Q: The target is the small subunit of exodeoxyribonuclease 7 from Actinomycetes: MTNAGTDDANADVREFGYERARDELVNVVKMLEQGGLDLDDSLQLWERGEALAQRCEEHLAGARERVEQALSLTDDEDEDDEYEDEDED

The starting binder is a nanobody, numbered sequentially rather than by an antibody scheme: QVQLQESGGGLVQAGGSLRLSCAASGSISSIYMMGWYRQAPGKEREFVAGINSRGITNYADSVKGRFTISRDNAKNTVYLQMNSLKPEDTAVYYCAVGFLLGGRGLLRLPGAYFYWGQGTQVTVSS

Structure prediction before any mutation:
């Protein structure tokens, strides 16, 4: 179920940094575990939790990409040594 | 990022009235839940009132009939009209906002509010 007549309530999540997305996800899980919410409120929390989890994954993927790029620069330096073998003649 | 600015607190005699305001600014495109909590010295913070963008409200039993929450969506501002004040209402009052629409259940849960104001002191003398 979605909120009728409103914009996407989870659009703000696209602006969250990793720590904020993680902290809010923990709160969503705690509220769901507490119980006592009706179906509509539970579904809203579950949908927000999914958006927050996806945002966390986006940040982690970005961090992996930056590490891979740093390693690629190191590999480029190793390749420059190959031209010395061509000068043996 | 959302900043909250509370105003309207102060000292009032028992039986008197105060009106609190809280204006939200910053990245505010989807503020669907607004609410008020309070904390007296030595006590845990407690729910006072909440309102969603469709006008659904919830109130703590201790304030029903005396306090009225309202909001102005164009100004992103929430109000708390406090009538028939009692010394037991003395506390720091905090406004809070969240991004879920929030039925009556969610309006009462502090975890559903992500941004919190700095608080405004309300003191009710006997």
């Amino acid at each position: 179920m979605t909120n009728a007549g409103t914009d996407d309530a989870n659009a703000d999540v696209r602006e969250f940094g990793y720590e904020r997305a993680r902290d809010e996800l923990v709160n969503v899980v705690k509220m769901l575990e507490q119980g006592g919410l009706d179906l509509d409120d539970s579904l809203q929390l579950w949908e927000r939790g999914e958006a927050l989890a996806q945002r966390c994954e986006e940040h982690l993927a970005g961090a992996r990409e930056r590490v891979e790029q740093a390693l690629s620069l190191t590999d480029d330096e190793d390749e420059d040594d190959e031209y010395e073998d061509e000068d043996e003649d | 990022q959302v900043q909250l600015q509370e105003s309207g607190g102060g000292l009032v005699q028992a039986g008197g009235s105060l009106r609190l305001s809280c204006a939200a600014s910053g990245s505010i495109s989807s503020i669907y839940m607004m609410g008020w909590y309070r904390q007296a010295p030595g006590k845990e913070r407690e729910f006072v009132a909440g309102i969603n963008s469709r006008g659904i409200t919830n109130y703590a039993d201790s304030v029903k009939g005396r306090f009225t929450i309202s909001r102005d969506n164009a100004k992103n501002t929430v109000y708390l009209q406090m009538n028939s004040l009692k010394p037991e209402d003395t506390a720091v009052y905090y406004c809070a906002v969240g991004f879920l629409l929030g039925g009556r259940g969610l309006l009462r849960l502090p975890g559903a509010y992500f941004y919190w104001g700095q608080g405004t002191q309300v003191t009710v003398s006997s």

Where do they meet?

A: On a mostly helical surface. The binder's CDR1 lies near target Ala9 and Asp12, while CDR3 covers the target's charged Arg20 and Glu24, hydrophobic Met31, Leu37 and Leu45, and polar Asp41, Gln44 and Arg48. All structures and binding changes here are computed, not measured.

Q: Binder Ser30, in CDR1, has no steady contact. How would S30R change the interaction?

A: It is predicted to strengthen it, so this becomes the working design. Arg30 finds no lasting partner either, but the pose shifts and binder Leu100 reaches target Leu45. Positive charge may suit this acidic target, though no direct contact shows that.

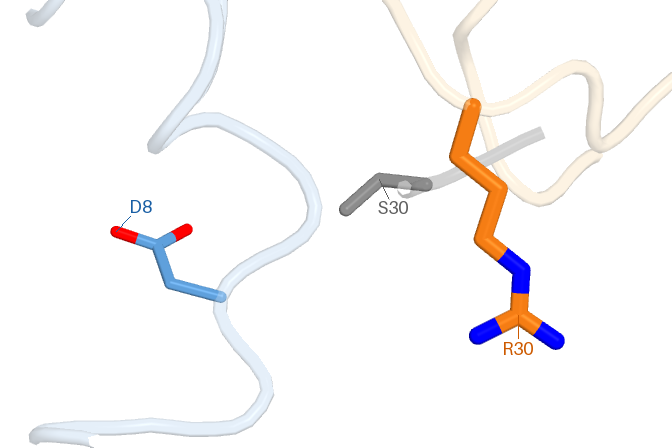
S30R near target Asp8, with the old side chain gray, the new one orange and target residues blue. Dashes in these pictures mark polar contacts in a single prediction; the description keeps to bonds found in a majority of the models.

Q: Binder Ser29 hydrogen-bonds to target Asp12 and Arg20. Is the S29P variant going to bind worse?

A: Yes, worse, by prediction. Pro29 rests against target Ala9 in a shifted pose, and binder Leu106 loses its backbone bond to target Asp41. Proline has no hydroxyl to replace serine's bonds, which probably matters.

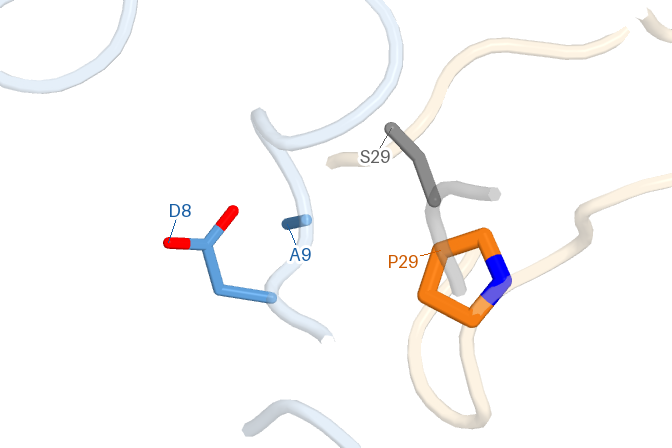
S29P near target Asp8 and Ala9, with the old binder laid onto the new pose.

Q: In CDR3, Leu106 sits against target Leu37, Asp41 and Leu45. Is L106F likely to be harmful?

A: Yes, it is expected to harm binding. The ring keeps those neighbors and adds target Met31, but the backbone bond to Asp41 goes. The extra bulk may push the loop out of position.

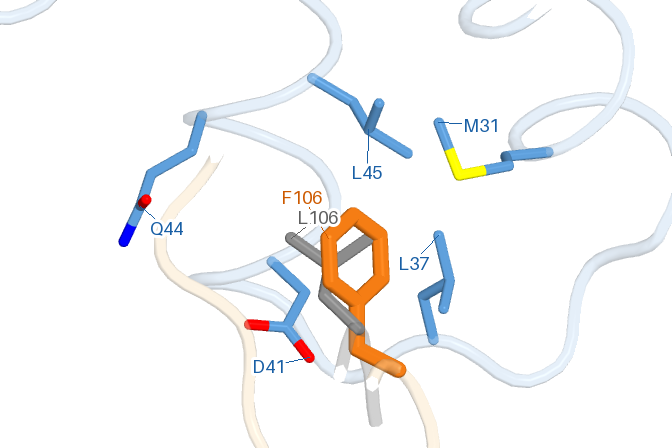
L106F among target Met31, Leu37, Asp41, Gln44 and Leu45.

Q: Binder Gly103 also bonds to target Asp41 through its backbone. Would you expect G103I to loosen the hold?

A: Yes, the predicted hold loosens greatly. The variant cannot be placed reliably, so its contacts are unknown. Branched isoleucine may not fit a space or backbone shape that glycine allows.

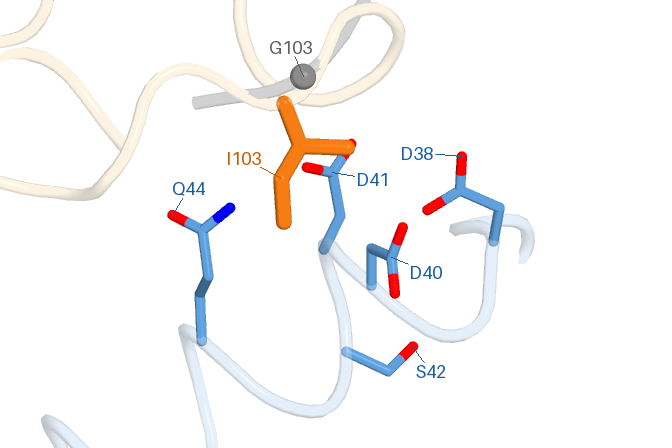
G103I laid onto the earlier pose, near target Asp38, Asp40, Asp41 and Gln44.

Q: Binder Leu101 makes a backbone bond to target Gln44, and CDR1's Ile28 grazes target Asp12, Glu15, Phe16 and Arg20. What would I28L with L101R do?

A: The pair strengthens predicted binding and joins S30R in the working design. Leu28 only brushes Arg20. Arg101 keeps the Gln44 bond, hydrogen-bonds to the backbone of target Asp7 and lies against target Ala9. Arginine's reach may help, but neither swap is tested alone.

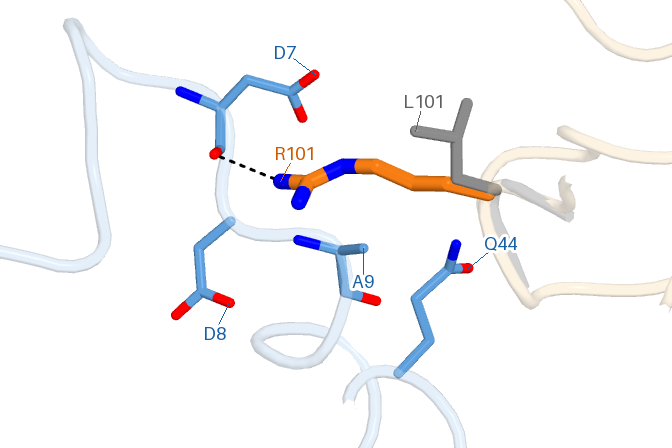
L101R with target Asp7, Asp8, Ala9 and Gln44.

Q: Tyr32, in CDR1, leans on target Ala9. Will Y32Q bind worse?

A: Yes, far worse in the prediction. Gln32 makes no stable contact, and binder Ser29 loses target Asp12 and Arg20. Gains elsewhere, including a salt bridge from binder Arg101 to target Asp40, don't compensate. The ring may help seat CDR1.

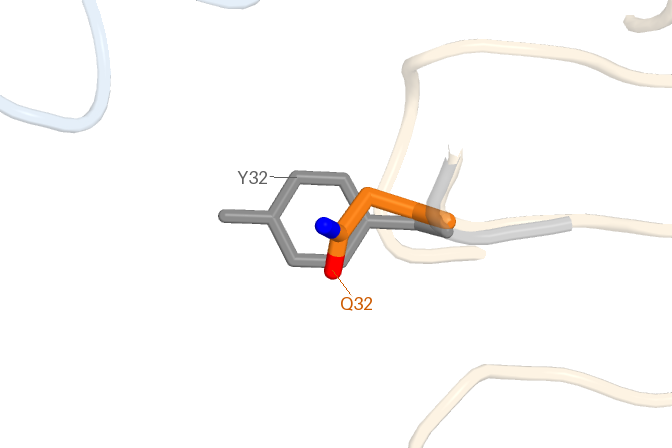
Y32Q with the old binder laid onto the new pose and no target residue close enough to draw.

Q: Phe99, in CDR3, lies against target Arg20. Is F99S likely to hurt binding?

A: Yes, the computed harm is large. Ser99 instead touches target Ala9 and bonds to its backbone, while binder Ser29 again loses its partners. An aromatic face pairs well with arginine's flat, charged end, and serine probably cannot substitute.

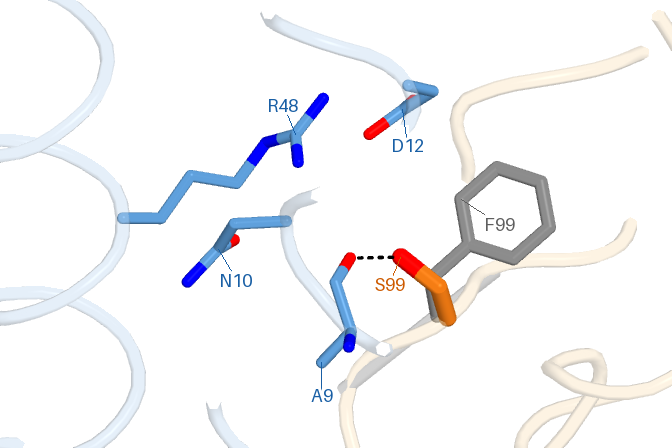
F99S near target Ala9, Asn10, Asp12 and Arg48, with the old binder laid onto the new pose.

Q: Binder Gly105 has a backbone bond to target Asp41. Would G105E loosen the hold?

A: Yes, the modelled hold loosens. Glu105 keeps that bond, touches target Leu37 and bonds to the backbone of target Asp38. However, its negative charge sits beside both aspartates, and repulsion probably outweighs the additions.

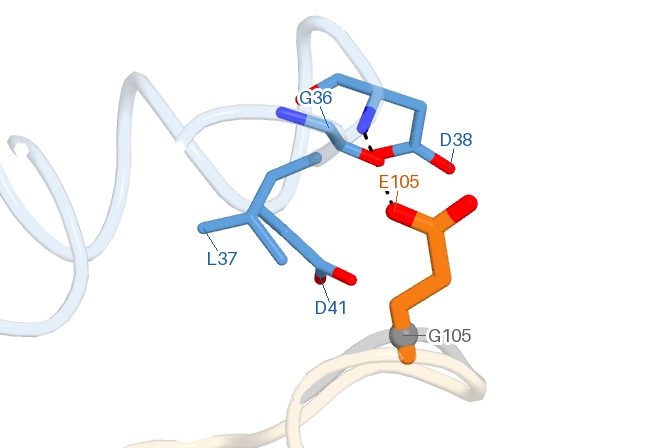
G105E beside target Gly36, Leu37, Asp38 and Asp41.

Q: Back at binder Phe99, against target Arg20, how would F99M change things?

A: It would weaken predicted binding greatly. Met99 merely skims target Ala9, and binder Ser29's bonds disappear. Together with F99S, this suggests the position needs the ring's shape, beyond simple hydrophobicity.

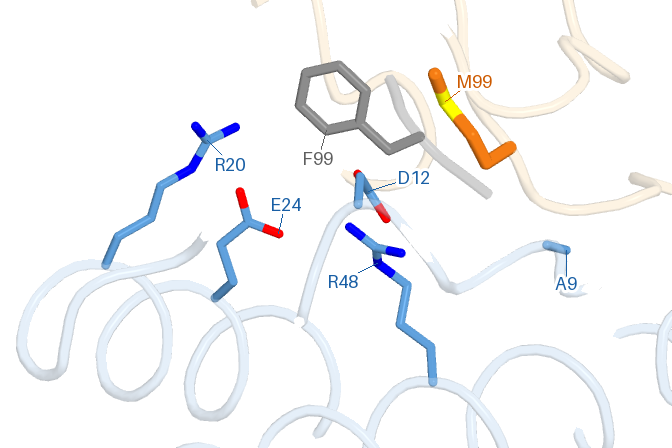
F99M with target Ala9, Asp12, Arg20, Glu24 and Arg48.

Q: Phe114, in CDR3, covers target Arg20, Asp23 and Glu24. Is F114K going to bind worse?

A: Yes, it is predicted to be far worse. Lys114 forms a salt bridge with Glu24 but brings positive charge near Arg20, and binder Ser29 loses its bonds. Lost ring packing and repulsion may both contribute.

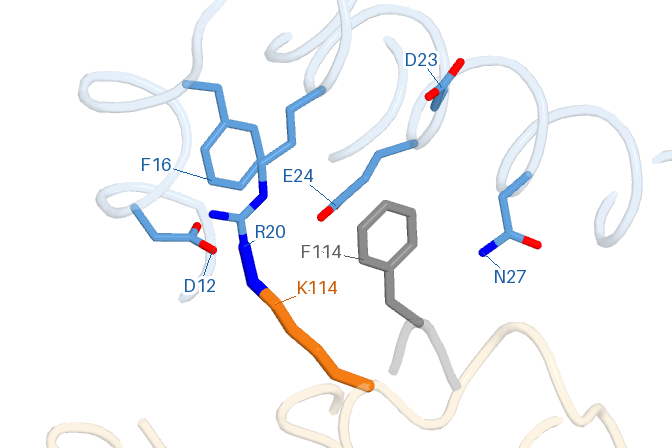
F114K among target Asp12, Arg20, Asp23 and Glu24.

Q: Suppose that same replacement of Phe114 comes with M33L, at a CDR1 residue with no regular target contact. Is M33L with F114K likely to be harmful?

A: Yes, very harmful to computed binding. The pose shifts, Leu33 gains no contact and binder Ser29 detaches. Lys114 remains near target Arg20, now without the salt bridge. F114K alone causes a large drop, so M33L's own effect is unclear.

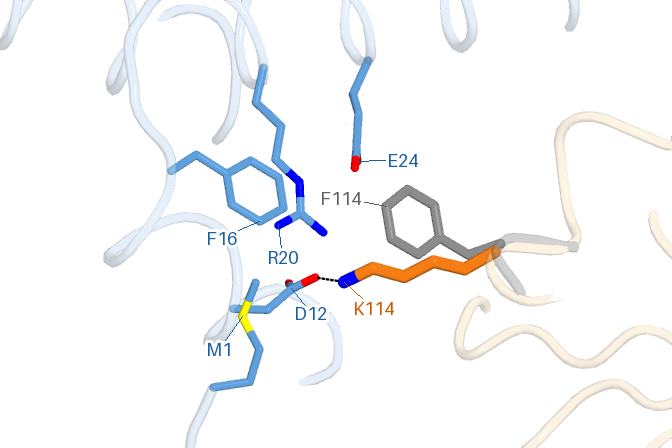
F114K in the double variant near target Asp12, Arg20 and Glu24, with the old binder laid onto the new pose.

Q: Leu109, in CDR3, nestles against target Met31 and Leu37. Would you expect L109F to loosen the grip?

A: Yes, sharply, according to the prediction. Phe109 keeps Met31 but trades Leu37 for target Gln34, and binder Gly105 loses its bond to target Asp41. Leucine seems to fit this patch better than a broad ring.

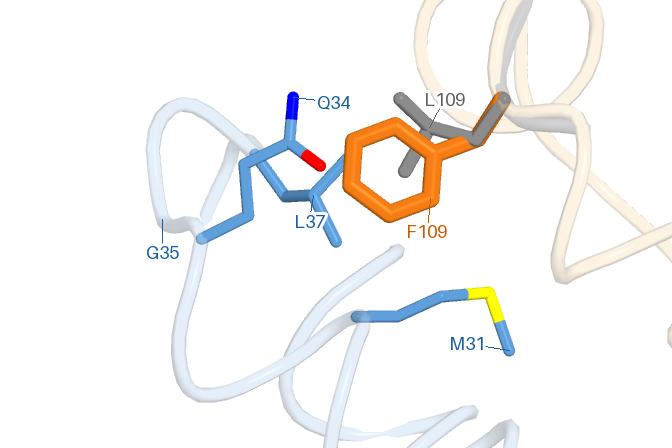
L109F beside target Met31, Gln34, Gly35 and Leu37.

Q: Binder Tyr32 touches target Ala9, and binder Phe114 touches target Arg20, Asp23 and Glu24. How would Y32I with F114L affect the interaction?

A: It is expected to become much weaker. No trustworthy arrangement emerges, so contacts can't explain the result. Two rings go at once, and this variant cannot separate their effects.

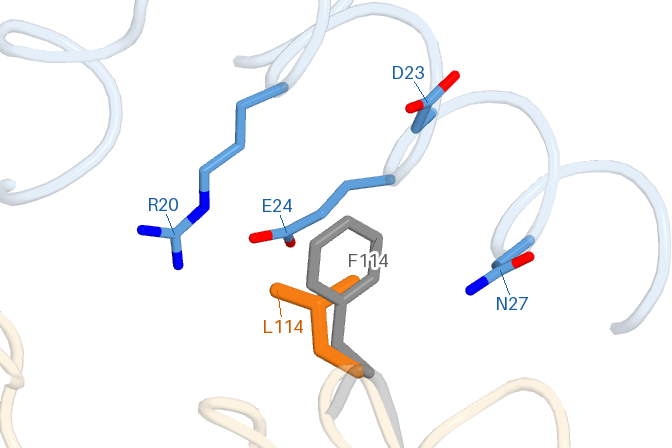
F114L in the double variant, laid onto the earlier pose near target Arg20, Asp23, Glu24 and Asn27.

Q: Binder Leu100 meets target Gln44, Leu45 and Arg48, while binder Leu106 meets target Leu37, Asp41, Gln44 and Leu45. Will L100W with L106V bind worse?

A: Yes, far worse as modelled. Trp100 leaves Gln44 and extends to target Val28 and Met31, while Val106 touches only Asp41, without the backbone bond. Binder Arg101, Gly102 and Gly105 lose backbone bonds too. Crowding at 100, lost packing at 106 or both could be responsible.

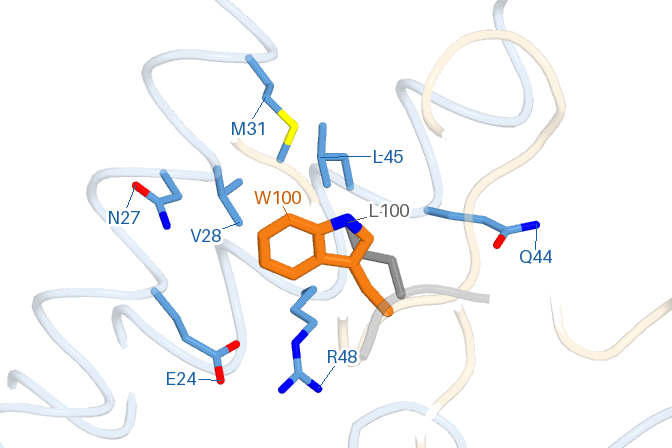
L100W among target Val28, Met31, Gln44, Leu45 and Arg48.

Q: Is F114L alone likely to be harmful, replacing the binder's ring over target Arg20, Asp23 and Glu24?

A: Yes, predicted binding falls, though less than when Y32I accompanies it. Leu114 retains only Glu24, and binder Phe99 loses Arg20. Since an uncharged replacement also does harm, the ring itself probably matters.

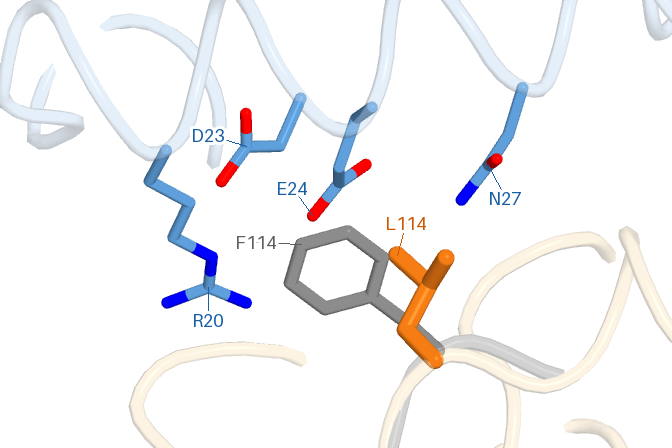
F114L with target Arg20, Asp23, Glu24 and Asn27.

Q: Binder Leu100 rests on target Gln44, Leu45 and Arg48. Would you expect L100V to loosen the hold?

A: No, the predicted hold tightens, and the working design takes the swap. Val100 keeps Gln44 and Leu45 but leaves Arg48. Binder Arg101 and Gly102 lose backbone bonds to Gln44, as does binder Gly105 to target Asp41. A smaller side chain may fit more easily, but the contacts don't explain the gain.

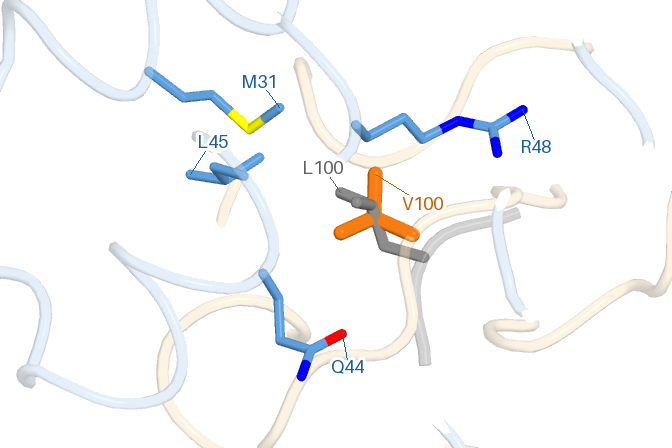
L100V with target Met31, Gln44, Leu45 and Arg48.

Q: Which design comes out best?

A: The one carrying I28L, S30R, L100V and L101R. It is predicted to bind far better than the start, with moderate confidence in its interface: QVQLQESGGGLVQAGGSLRLSCAASGSLSRIYMMGWYRQAPGKEREFVAGINSRGITNYADSVKGRFTISRDNAKNTVYLQMNSLKPEDTAVYYCAVGFVRGGRGLLRLPGAYFYWGQGTQVTVSS

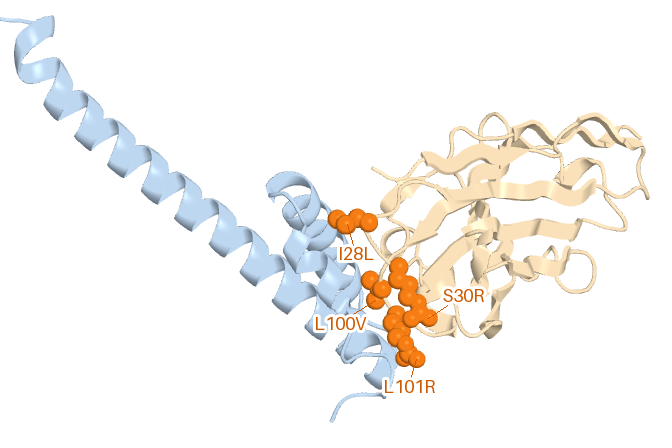
The final complex, with the target pale blue, the binder pale orange and side chains changed from the start as orange spheres.

Q: What does this target want from a binder?

A: The predictions favor aromatic rings at binder positions 99 and 114 against target Arg20. They also favor binder Ser29 bonding to target Asp12 and Arg20, and binder Tyr32 resting on target Ala9. These appear to work together, since replacing a ring often costs Ser29 its bonds.

Over target Met31, Leu37 and Leu45, they favor aliphatic binder side chains: leucines at 106 and 109, and the smaller valine at 100. Beside target Asp41, they favor glycines at binder 103 and 105, with backbone bonds from 103 and 106. Arginine suits binder position 30, and also 101 alongside Leu28, though Arg101 ends up touching only target Gly5.

They disfavor removing the rings, adding bulk at binder 103, 106 or 109, and placing like charges beside target Arg20, Asp38 or Asp41. Extra contacts alone don't ensure better predicted binding.